Designing a minibinder against a DUF1667 domain-containing protein

How does a small helical protein cover a surface where hydrocarbon side chains, hydroxyl groups and positive charges lie side by side? Burying hydrocarbon is generally favorable, but a polar group stripped of water needs a new partner. This is the problem posed by our target, a DUF1667 domain-containing protein from Megasphaera.

The target sequence, which may be one domain of the protein: MSTEEKYLNCINCPMGCKIHVTLNADTIITISGNTCPRGEVYARQEIINPQRMLTTTVRIQGGMLPLLPVVSQSTLPKRLIFDCVKVLQGVQIKAPVKMGDVIVHNILNSGVDIIASRDVKEKST

The starting binder, 90 residues long: MKLIDKMRDYFKNNVPDLDEEQYEVLEKILKRMEKVVEERGLDDVDYETLKEILEEQFDEMLEELEGDDVYIAQIYNMIALFIESYEEES

A model of the two together, with the target as the first chain:
């Protein structure tokens, strides 16, 4: 029987508690070090289904800038981020683009849109 | 101005969505690339050499750099696309 240990810093409260989690075969055995129930919820979520905002750039054709900064509209499951980046590597958008424009709808069936995070005007040729 | 410095300036001025943690990852990656350039006895590098360095270092960066691995992947993509855009310009 093997036990795995993980240490997390809680970001949901100003104390930034160091949370100790022990696991057996991907099953959470103990959670300690949290000072409030939100720390336990955070630790379970971080272990089972960590969530992250996506921030990167995509190619833009004919823009005043060569790259368009993009963000996810909300957090995404961490397990999807690498594949999301791969999808975005294949995207090319035509200028002009306005901040908030949807670049990719419902990326990888996540329910989350990837949007432009700034305006990029069309370059005069 | 060195190509790495041009990247640093570009991302600082044009990608406002990086929070402090993500920006720290960017700087760690850029410093790692600068270190490889220095170790090879080079002063400045063209985009082709920088692309090779980035590609060679990616797996090691995922294992060694302090920070969230998905931030490393996102920043790597930003750097790779910047280098690509510079190639097309020249």
């Amino acid at each position: 029987m093997s036990t795995e240990e993980k240490y997390l810093n809680c970001i949901n409260c100003p104390m930034g508690c160091k949370i100790h989690v022990t696991l057996n075969a991907d099953t959470i055995i103990t959670i300690s070090g949290n000072t409030c129930p939100r720390g336990e919820v955070y630790a379970r979520q971080e272990i089972i289904n960590p969530q992250r905002m996506l921030t990167t750039t995509v190619r833009i054709q004919g823009g005043m800038l060569p790259l368009l900064p993009v963000v996810s509209q909300s957090t995404l499951p961490k397990r999807l981020i690498f594949d999301c980046v791969k999808v975005l590597q294949g995207v090319q958008i035509k200028a002009p683009v306005k901040m908030g424009d949807v670049i990719v709808h419902n990326i990888l069936n996540s329910g989350v849109d990837i949007i432009a995070s700034r305006d990029v005007k069309e370059k005069s040729t | 101005m060195k190509l790495i410095d041009k990247m640093r300036d570009y991302f600082k001025n044009n990608v406002p969505d990086l929070d402090e943690e993500q920006y720290e990852v960017l700087e760690k990656i850029l410093k790692r690339m600068e270190k490889v350039v220095e170790e090879r006895g080079l002063d400045d590098v063209d985009y082709e050499t920088l692309k090779e360095i980035l590609e060679e270092q990616f797996d090691e960066m995922l294992e060694e750099l302090e920070g969230d691995d998905v931030y490393i992947a996102q920043i790597y993509n930003m750097i790779a696309l910047f280098i690509e855009s510079y190639e097309e310009e020249s």

All structures here are computed, and each effect comes from comparing predicted interfaces rather than from measurement.

The binder's fourth helix runs from the target's Arg52 and Lys78, past its helical residues Ile81, Phe82 and Val85, and along its strand from Thr55 to Arg59. The binder's first helix and the following loop meet target Leu65, Pro66, Leu67, Pro69, Val71, Ser117 and Arg118. Each variant is made from, and compared with, the best design so far, which we call the working design.

For D68Y with Q74F, predicted binding to the target is steady. In the loop before the binder's fourth helix, Asp68 forms salt bridges with target Arg52 and Lys78, whereas tyrosine finds no lasting partner. Within that helix, Phe74 gives up glutamine's hydrogen bond to the target's Thr55 backbone but reaches Val85. Added packing may offset the polar losses. We keep the starting design.

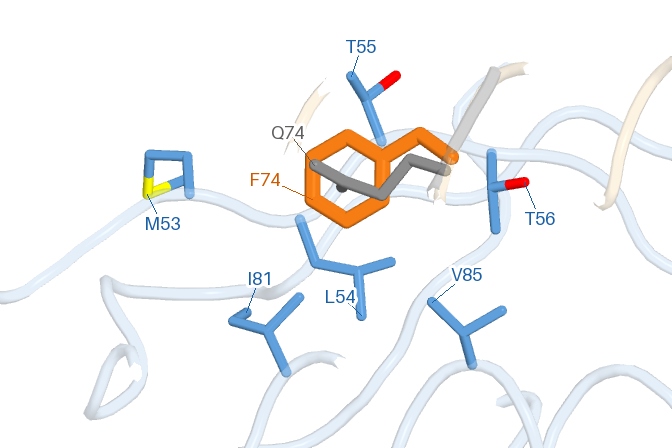
Q74F, with the old side chain gray, the new one orange, and target residues including Leu54, Thr55, Ile81 and Val85 blue. Each close-up shows one of several predicted models, with close polar atoms joined by dashes; a bond that most other predictions lack is treated as absent in the text.

The N14E and L81V variant falls far below the working design in predicted binding. On the binder's first helix, Glu14 keeps a backbone hydrogen bond to target Arg118 but loses the side-chain one. On the fourth, Val81 still touches target Val58, Arg59 and Leu67. Valine, shorter and less suited to helices than leucine, may fit less snugly, but we cannot separate the two mutations.

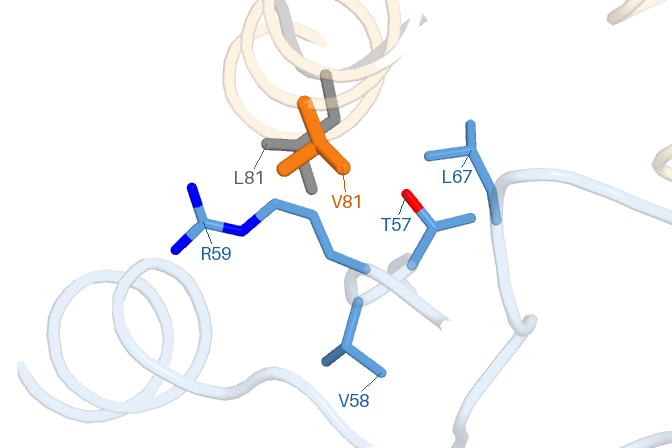
L81V beside target Val58, Arg59 and Leu67.

The D17N and F82I variant is predicted to bind much worse. The binder's loop residue Asp17 originally lies against target Val71 and hydrogen-bonds to Ser117, while the binder's Phe82, on the fourth helix, only grazes target Leu67. The variant cannot be placed reliably on the target, so we have no new contacts to explain the drop.

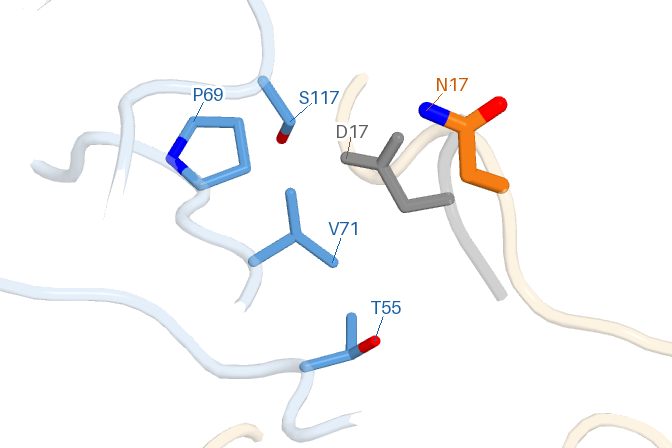
D17N with target Pro69, Val71 and Ser117.

If D68Q and D69I are applied, binding is expected to fall steeply. Both binder aspartates pair with target Lys78, and Asp68 also pairs with target Arg52. Removing both charges beside this basic patch is a plausible cause, although the variant's position is too uncertain to show what replaces those bridges.

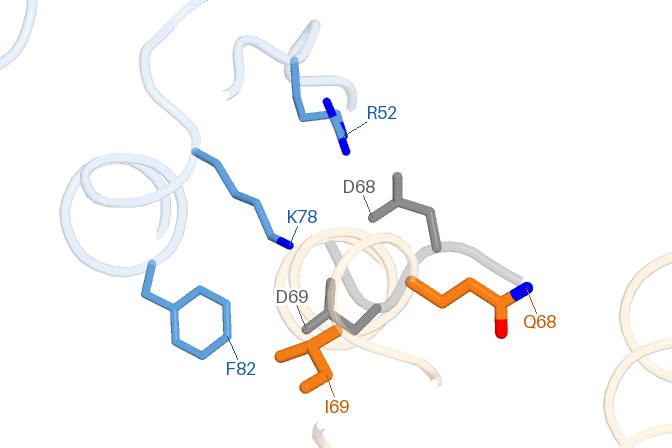
D68Q and D69I with target Arg52, Lys78 and Phe82.

Now take N13E with Q74M: this pair is predicted to outperform the working design. Binder position 13, on the first helix, only brushes target Arg118 before and after. Met74 loses glutamine's hydrogen bond to the target's Thr55 backbone but still rests against Leu54, Thr55 and Ile81. A flexible nonpolar chain may suit these largely hydrophobic neighbors, and Glu13 may add attraction to the arginine. Both mutations are carried forward.

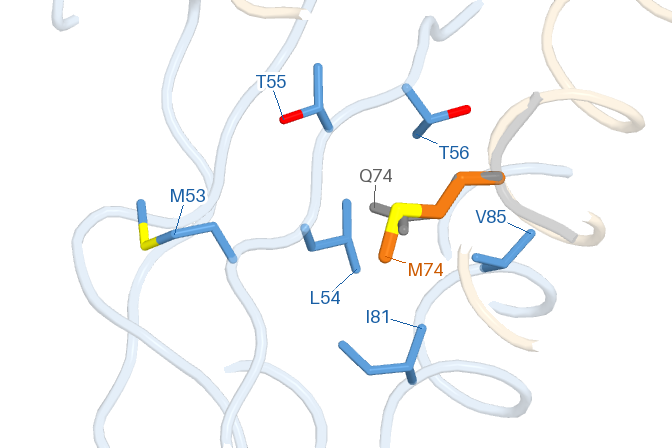
Q74M among target Leu54, Thr55, Thr56 and Ile81.

For E60I with L81N, modelled binding is about level, and neither is kept. Binder position 60, on the third helix, has no stable target contact either way. Asn81 gives up leucine's contact with target Val58, retains Arg59 and Leu67, and hydrogen-bonds to the side chain and backbone of Thr57. The amide may thus repay the cost of its own burial.

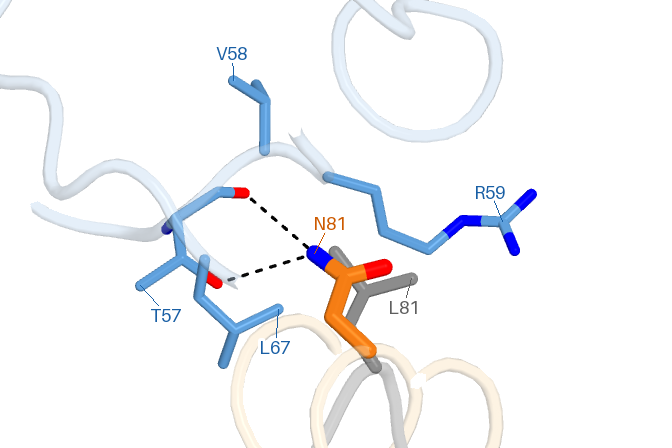
L81N beside target Thr57, Val58, Arg59 and Leu67.

The M74L and F82L variant underperforms the working design in computed binding. Binder Leu82 now sits against target Leu67. Binder Leu74, however, touches only target Ile81 and Val85, abandoning methionine's contacts with Leu54, Thr55 and Thr56. Both side chains are nonpolar, so any cost at position 74 probably reflects shape.

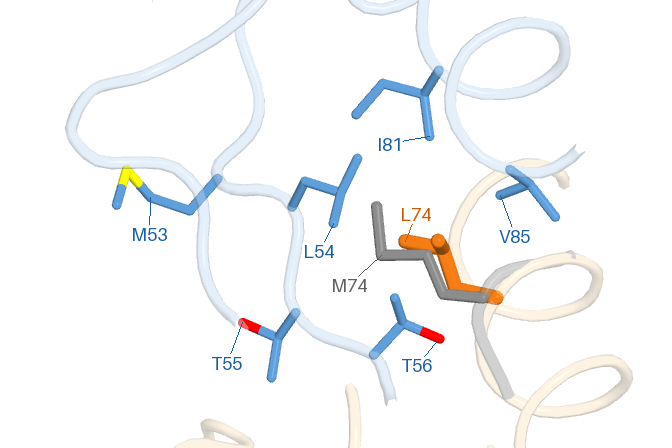
M74L among target Leu54, Thr55, Ile81 and Val85.

The V15S and E84A variant is expected to bind about equally well, and the working design stands. Serine in the binder's loop loses valine's contact with target Pro69, and alanine on the fourth helix loses glutamate's salt bridge to target Arg59. Neither interaction seems essential. Salt bridges often yield little net benefit when water can satisfy the separated charges.

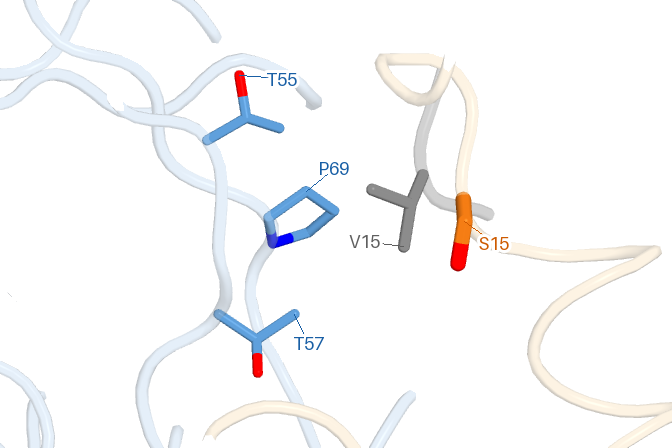
V15S near target Thr55, Thr57 and Pro69.

If we introduce N14E and V15E, predicted binding stays flat. Binder Glu14 gains a salt bridge with target Arg118, and binder Glu15 still leans on target Pro69. Meanwhile the binder's Tyr10 loses its packing and hydrogen bond with target Leu67, perhaps cancelling the gain. The pair is set aside.

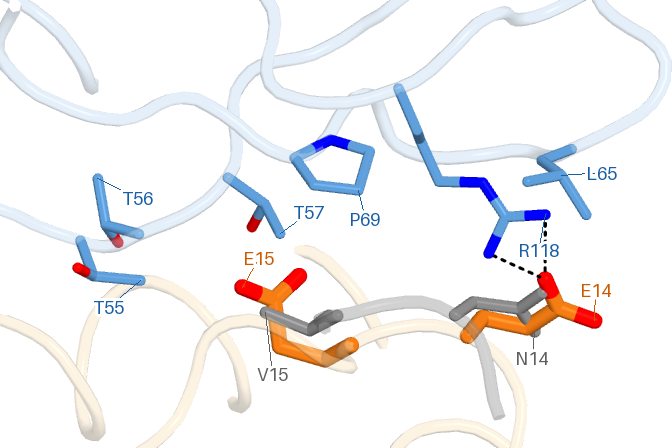
N14E and V15E with target Leu65, Pro69 and Arg118.

The pair D68N and A73P stands below the working design in predicted binding. Binder Asn68 trades salt bridges with target Arg52 and Lys78 for packing and a backbone hydrogen bond to Lys78. Binder Pro73 touches target Phe82 as alanine does, but lacks an amide hydrogen and may strain the fourth helix. Either change could be responsible.

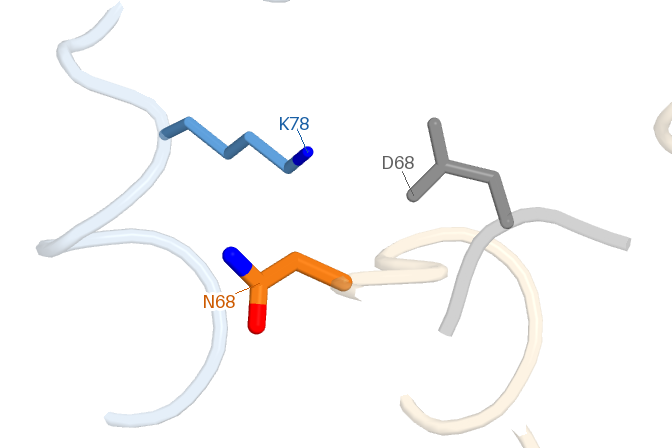
D68N beside target Lys78, with the old binder overlaid on the new pose.

For E13L with F82I, computed binding is lower. Before and after, binder position 13 only skims target Arg118, and position 82 only skims target Leu67, so the direct contacts explain little. The cost may be indirect, since the binder's Tyr10 comes away from target Pro66 and Leu67.

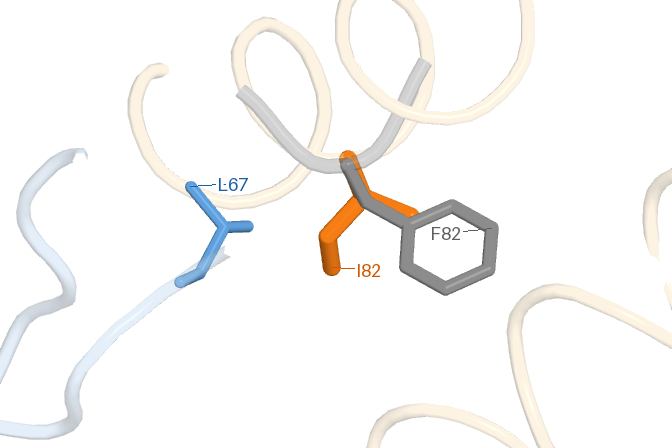
The binder's F82I mutation beside target Leu67.

The A73R and L81A variant's predicted binding trails the working design by a wide margin. Binder Arg73 keeps the contact with target Phe82 but brings positive charge toward an already basic site. Binder Ala81 touches target Leu67 and no longer reaches Val58 or Arg59. Unlike asparagine, it offers no side-chain hydrogen bonds in return, which may account for part of the loss.

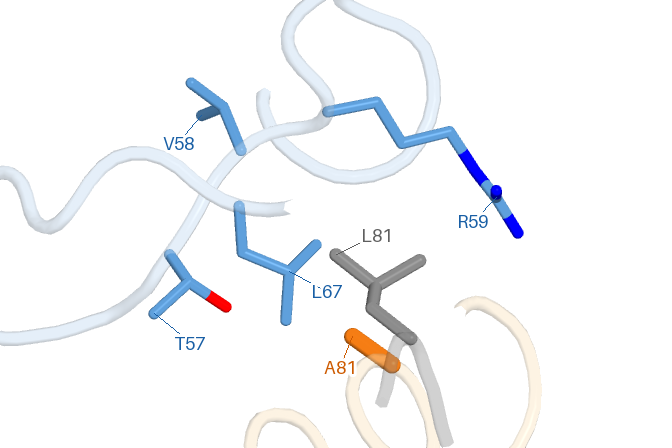
L81A facing target Val58, Arg59 and Leu67.

The N14E and F82Y variant is predicted to bind better. Binder Glu14 exchanges asparagine's contact with target Leu65 and hydrogen bond to Arg118 for a salt bridge with that arginine. Binder Tyr82 settles against target Leu67, which phenylalanine scarcely reaches, while binder Tyr10 withdraws. Elsewhere, binder Gln22 gains a hydrogen bond to target Thr55. N14E brings no improvement in its earlier pairings, so the tyrosine or the combination may be what matters. Both mutations enter the working design.

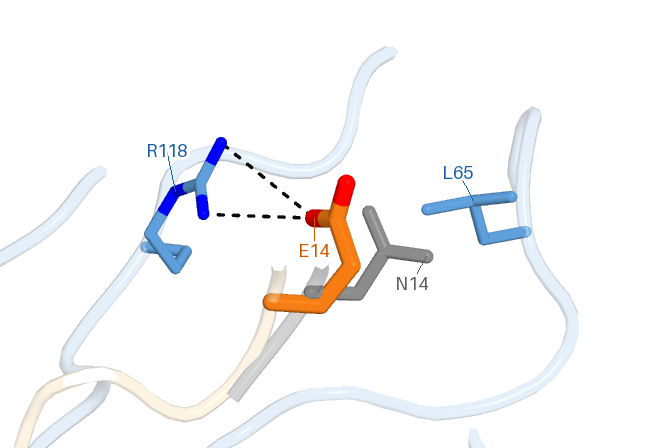
N14E with target Leu65 and Arg118.

If D17H and L81M are applied, binding is expected to go down. Binder His17 loses aspartate's hydrogen bond to target Ser117, though it gains a backbone one to Thr55. Binder Met81 adds target Thr57 to leucine's contacts, but neighboring Tyr82 leaves target Leu67. A longer side chain may gain locally while disturbing the surrounding fit.

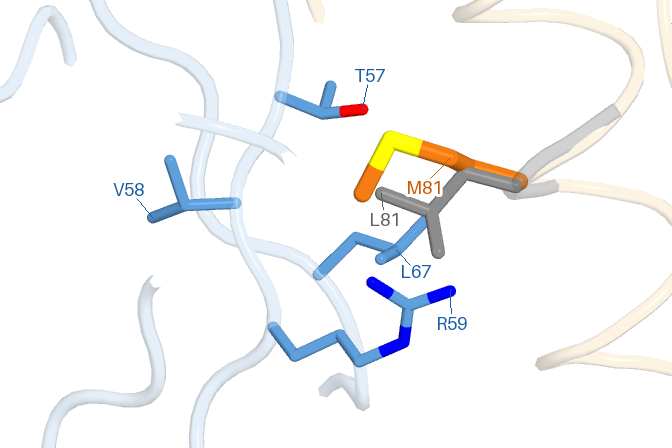
L81M against target Thr57, Val58, Arg59 and Leu67.

Consider V70W with N77M, both on the binder's fourth helix: predicted binding is far below the working design's. Trp70 adds target Arg52 to valine's contacts with Lys78 and Ile81, while binder Asp69 loses its bridge to that lysine. Met77 lies against target Phe82, Val85 and Gln89 but lacks asparagine's hydrogen bond to Gln89. The extra bulk may be displacing useful polar interactions.

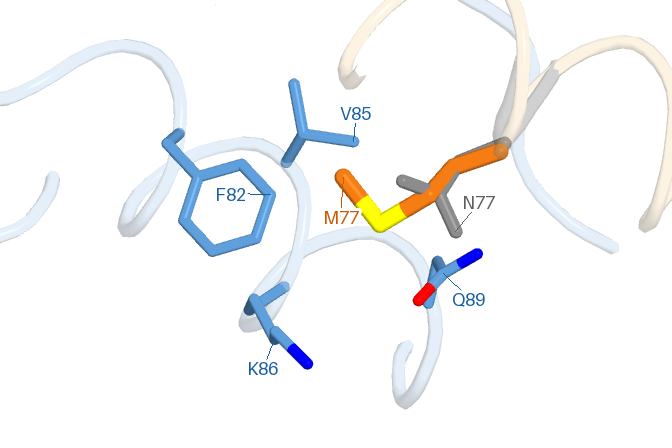
N77M near target Phe82, Val85, Lys86 and Gln89.

For L81M with Y86W, modelled binding is lower. Binder Met81 again adds target Thr57, and Trp86, further along the same helix, extends tyrosine's contact with target Pro66 to Leu67. Yet the binder loses its Gln22 bond to target Thr55, its Met74 contact with target Val85 and its Tyr82 contact with target Leu67. Both L81M variants share these losses, which casts suspicion on Met81 without isolating it.

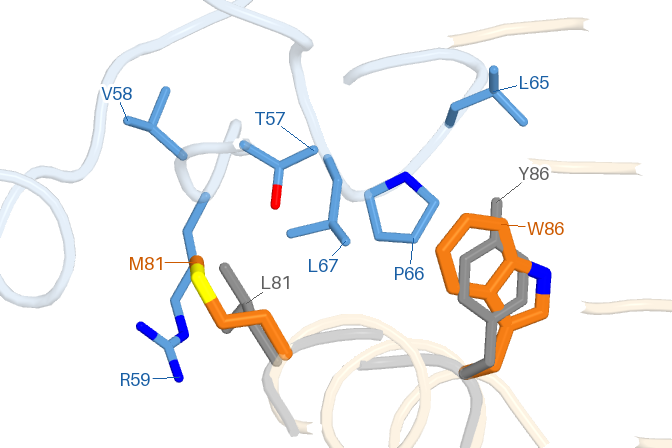
L81M and Y86W with target Thr57, Arg59, Pro66 and Leu67.

The D17E and E89Q variant parallels the working design in predicted binding and is not adopted. Binder Glu17 preserves the charge, the contact with target Val71 and the hydrogen bond to Ser117. At the end of the binder's fourth helix, Gln89 touches target Pro66 just as glutamate does. These conservative changes appear to leave the local chemistry intact.

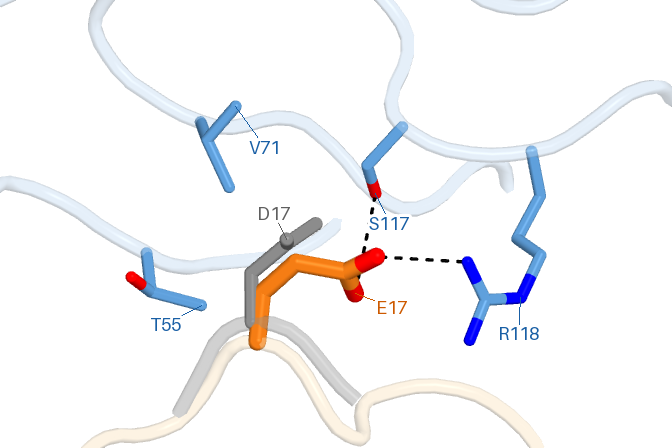
D17E near target Val71, Ser117 and Arg118.

The Q22M and M78D variant is predicted to bind worse. On the binder's second helix, Met22 replaces hydrogen bonds to target Thr55 and the Met53 backbone with simple packing against Thr55. On the fourth, Asp78 retains methionine's contacts with target Thr56 and Thr57 and adds hydrogen bonds to both. These may not repay the loss of glutamine's bonds and the cost of taking a carboxylate out of water.

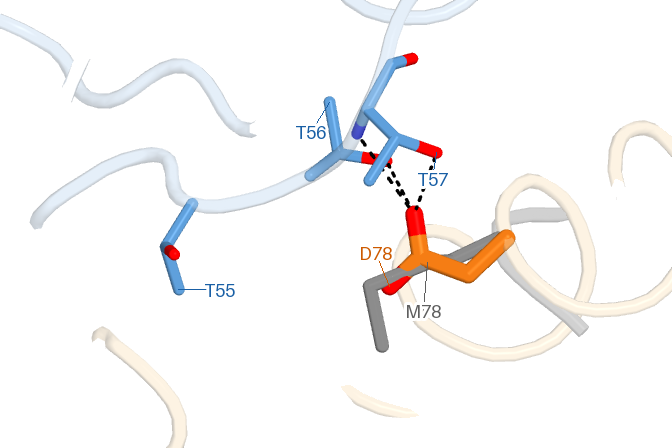
M78D beside target Thr55, Thr56 and Thr57.

If we make D69E and V70E at the start of the binder's fourth helix, predicted binding goes down. Glu69 touches target Phe82 and loses aspartate's bridge to Lys78, which binder Glu70 takes over. The bridge has merely moved, and a charge now replaces valine against hydrophobic target Ile81, probably an unfavorable exchange.

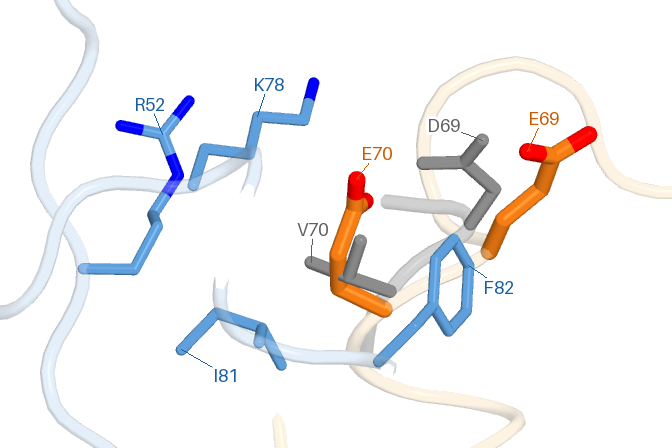
D69E and V70E with target Arg52, Lys78, Ile81 and Phe82.

The best design overall carries N13E, N14E, Q74M and F82Y. It is predicted to bind far better than the starting binder, and its interface is modelled with confidence.

Its sequence: MKLIDKMRDYFKEEVPDLDEEQYEVLEKILKRMEKVVEERGLDDVDYETLKEILEEQFDEMLEELEGDDVYIAMIYNMIALYIESYEEES

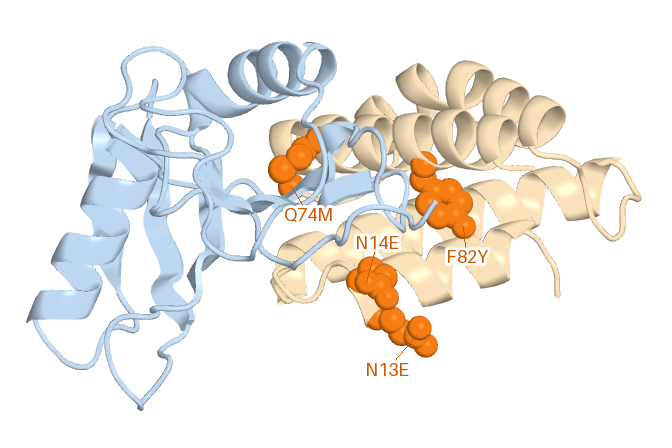
The final complex, with the target pale blue, the binder pale orange, and the side chains changed by N13E, N14E, Q74M and F82Y as orange spheres.

What does this target want from a binder? Since the mutations come in pairs, preferences at single positions remain inferences. The predictions favor a fourth helix with nonpolar side chains of well-matched size: Val70 against target Ile81, Met74 reaching target Leu54, Thr55 and Val85, Met78 over target Thr56 and Thr57, Leu81 against target Val58, Arg59 and Leu67, and aromatic Tyr82 on target Leu67. Phenylalanine at binder position 74 and a hydrogen-bonding asparagine at 81 appear tolerable in the pairings tried.

Around this core, the predictions favor acidic binder residues at 13 and 14 near target Arg118, at 17 beside target Ser117, and at 68 and 69 facing the target's Arg52 and Lys78 patch. They also favor amides at binder positions 22 and 77, bonded to target Thr55 and Gln89 respectively. Binder positions 15, 84 and 89 look more forgiving. The binder changes to avoid are those seen in variants with weaker predicted binding: alanine, valine or methionine at 81, leucine at 74, leucine or isoleucine at 82, charge at 70 or 78, proline or arginine at 73, extra bulk at 70 and 77, and loss of the acid at 17 or of both acids at 68 and 69.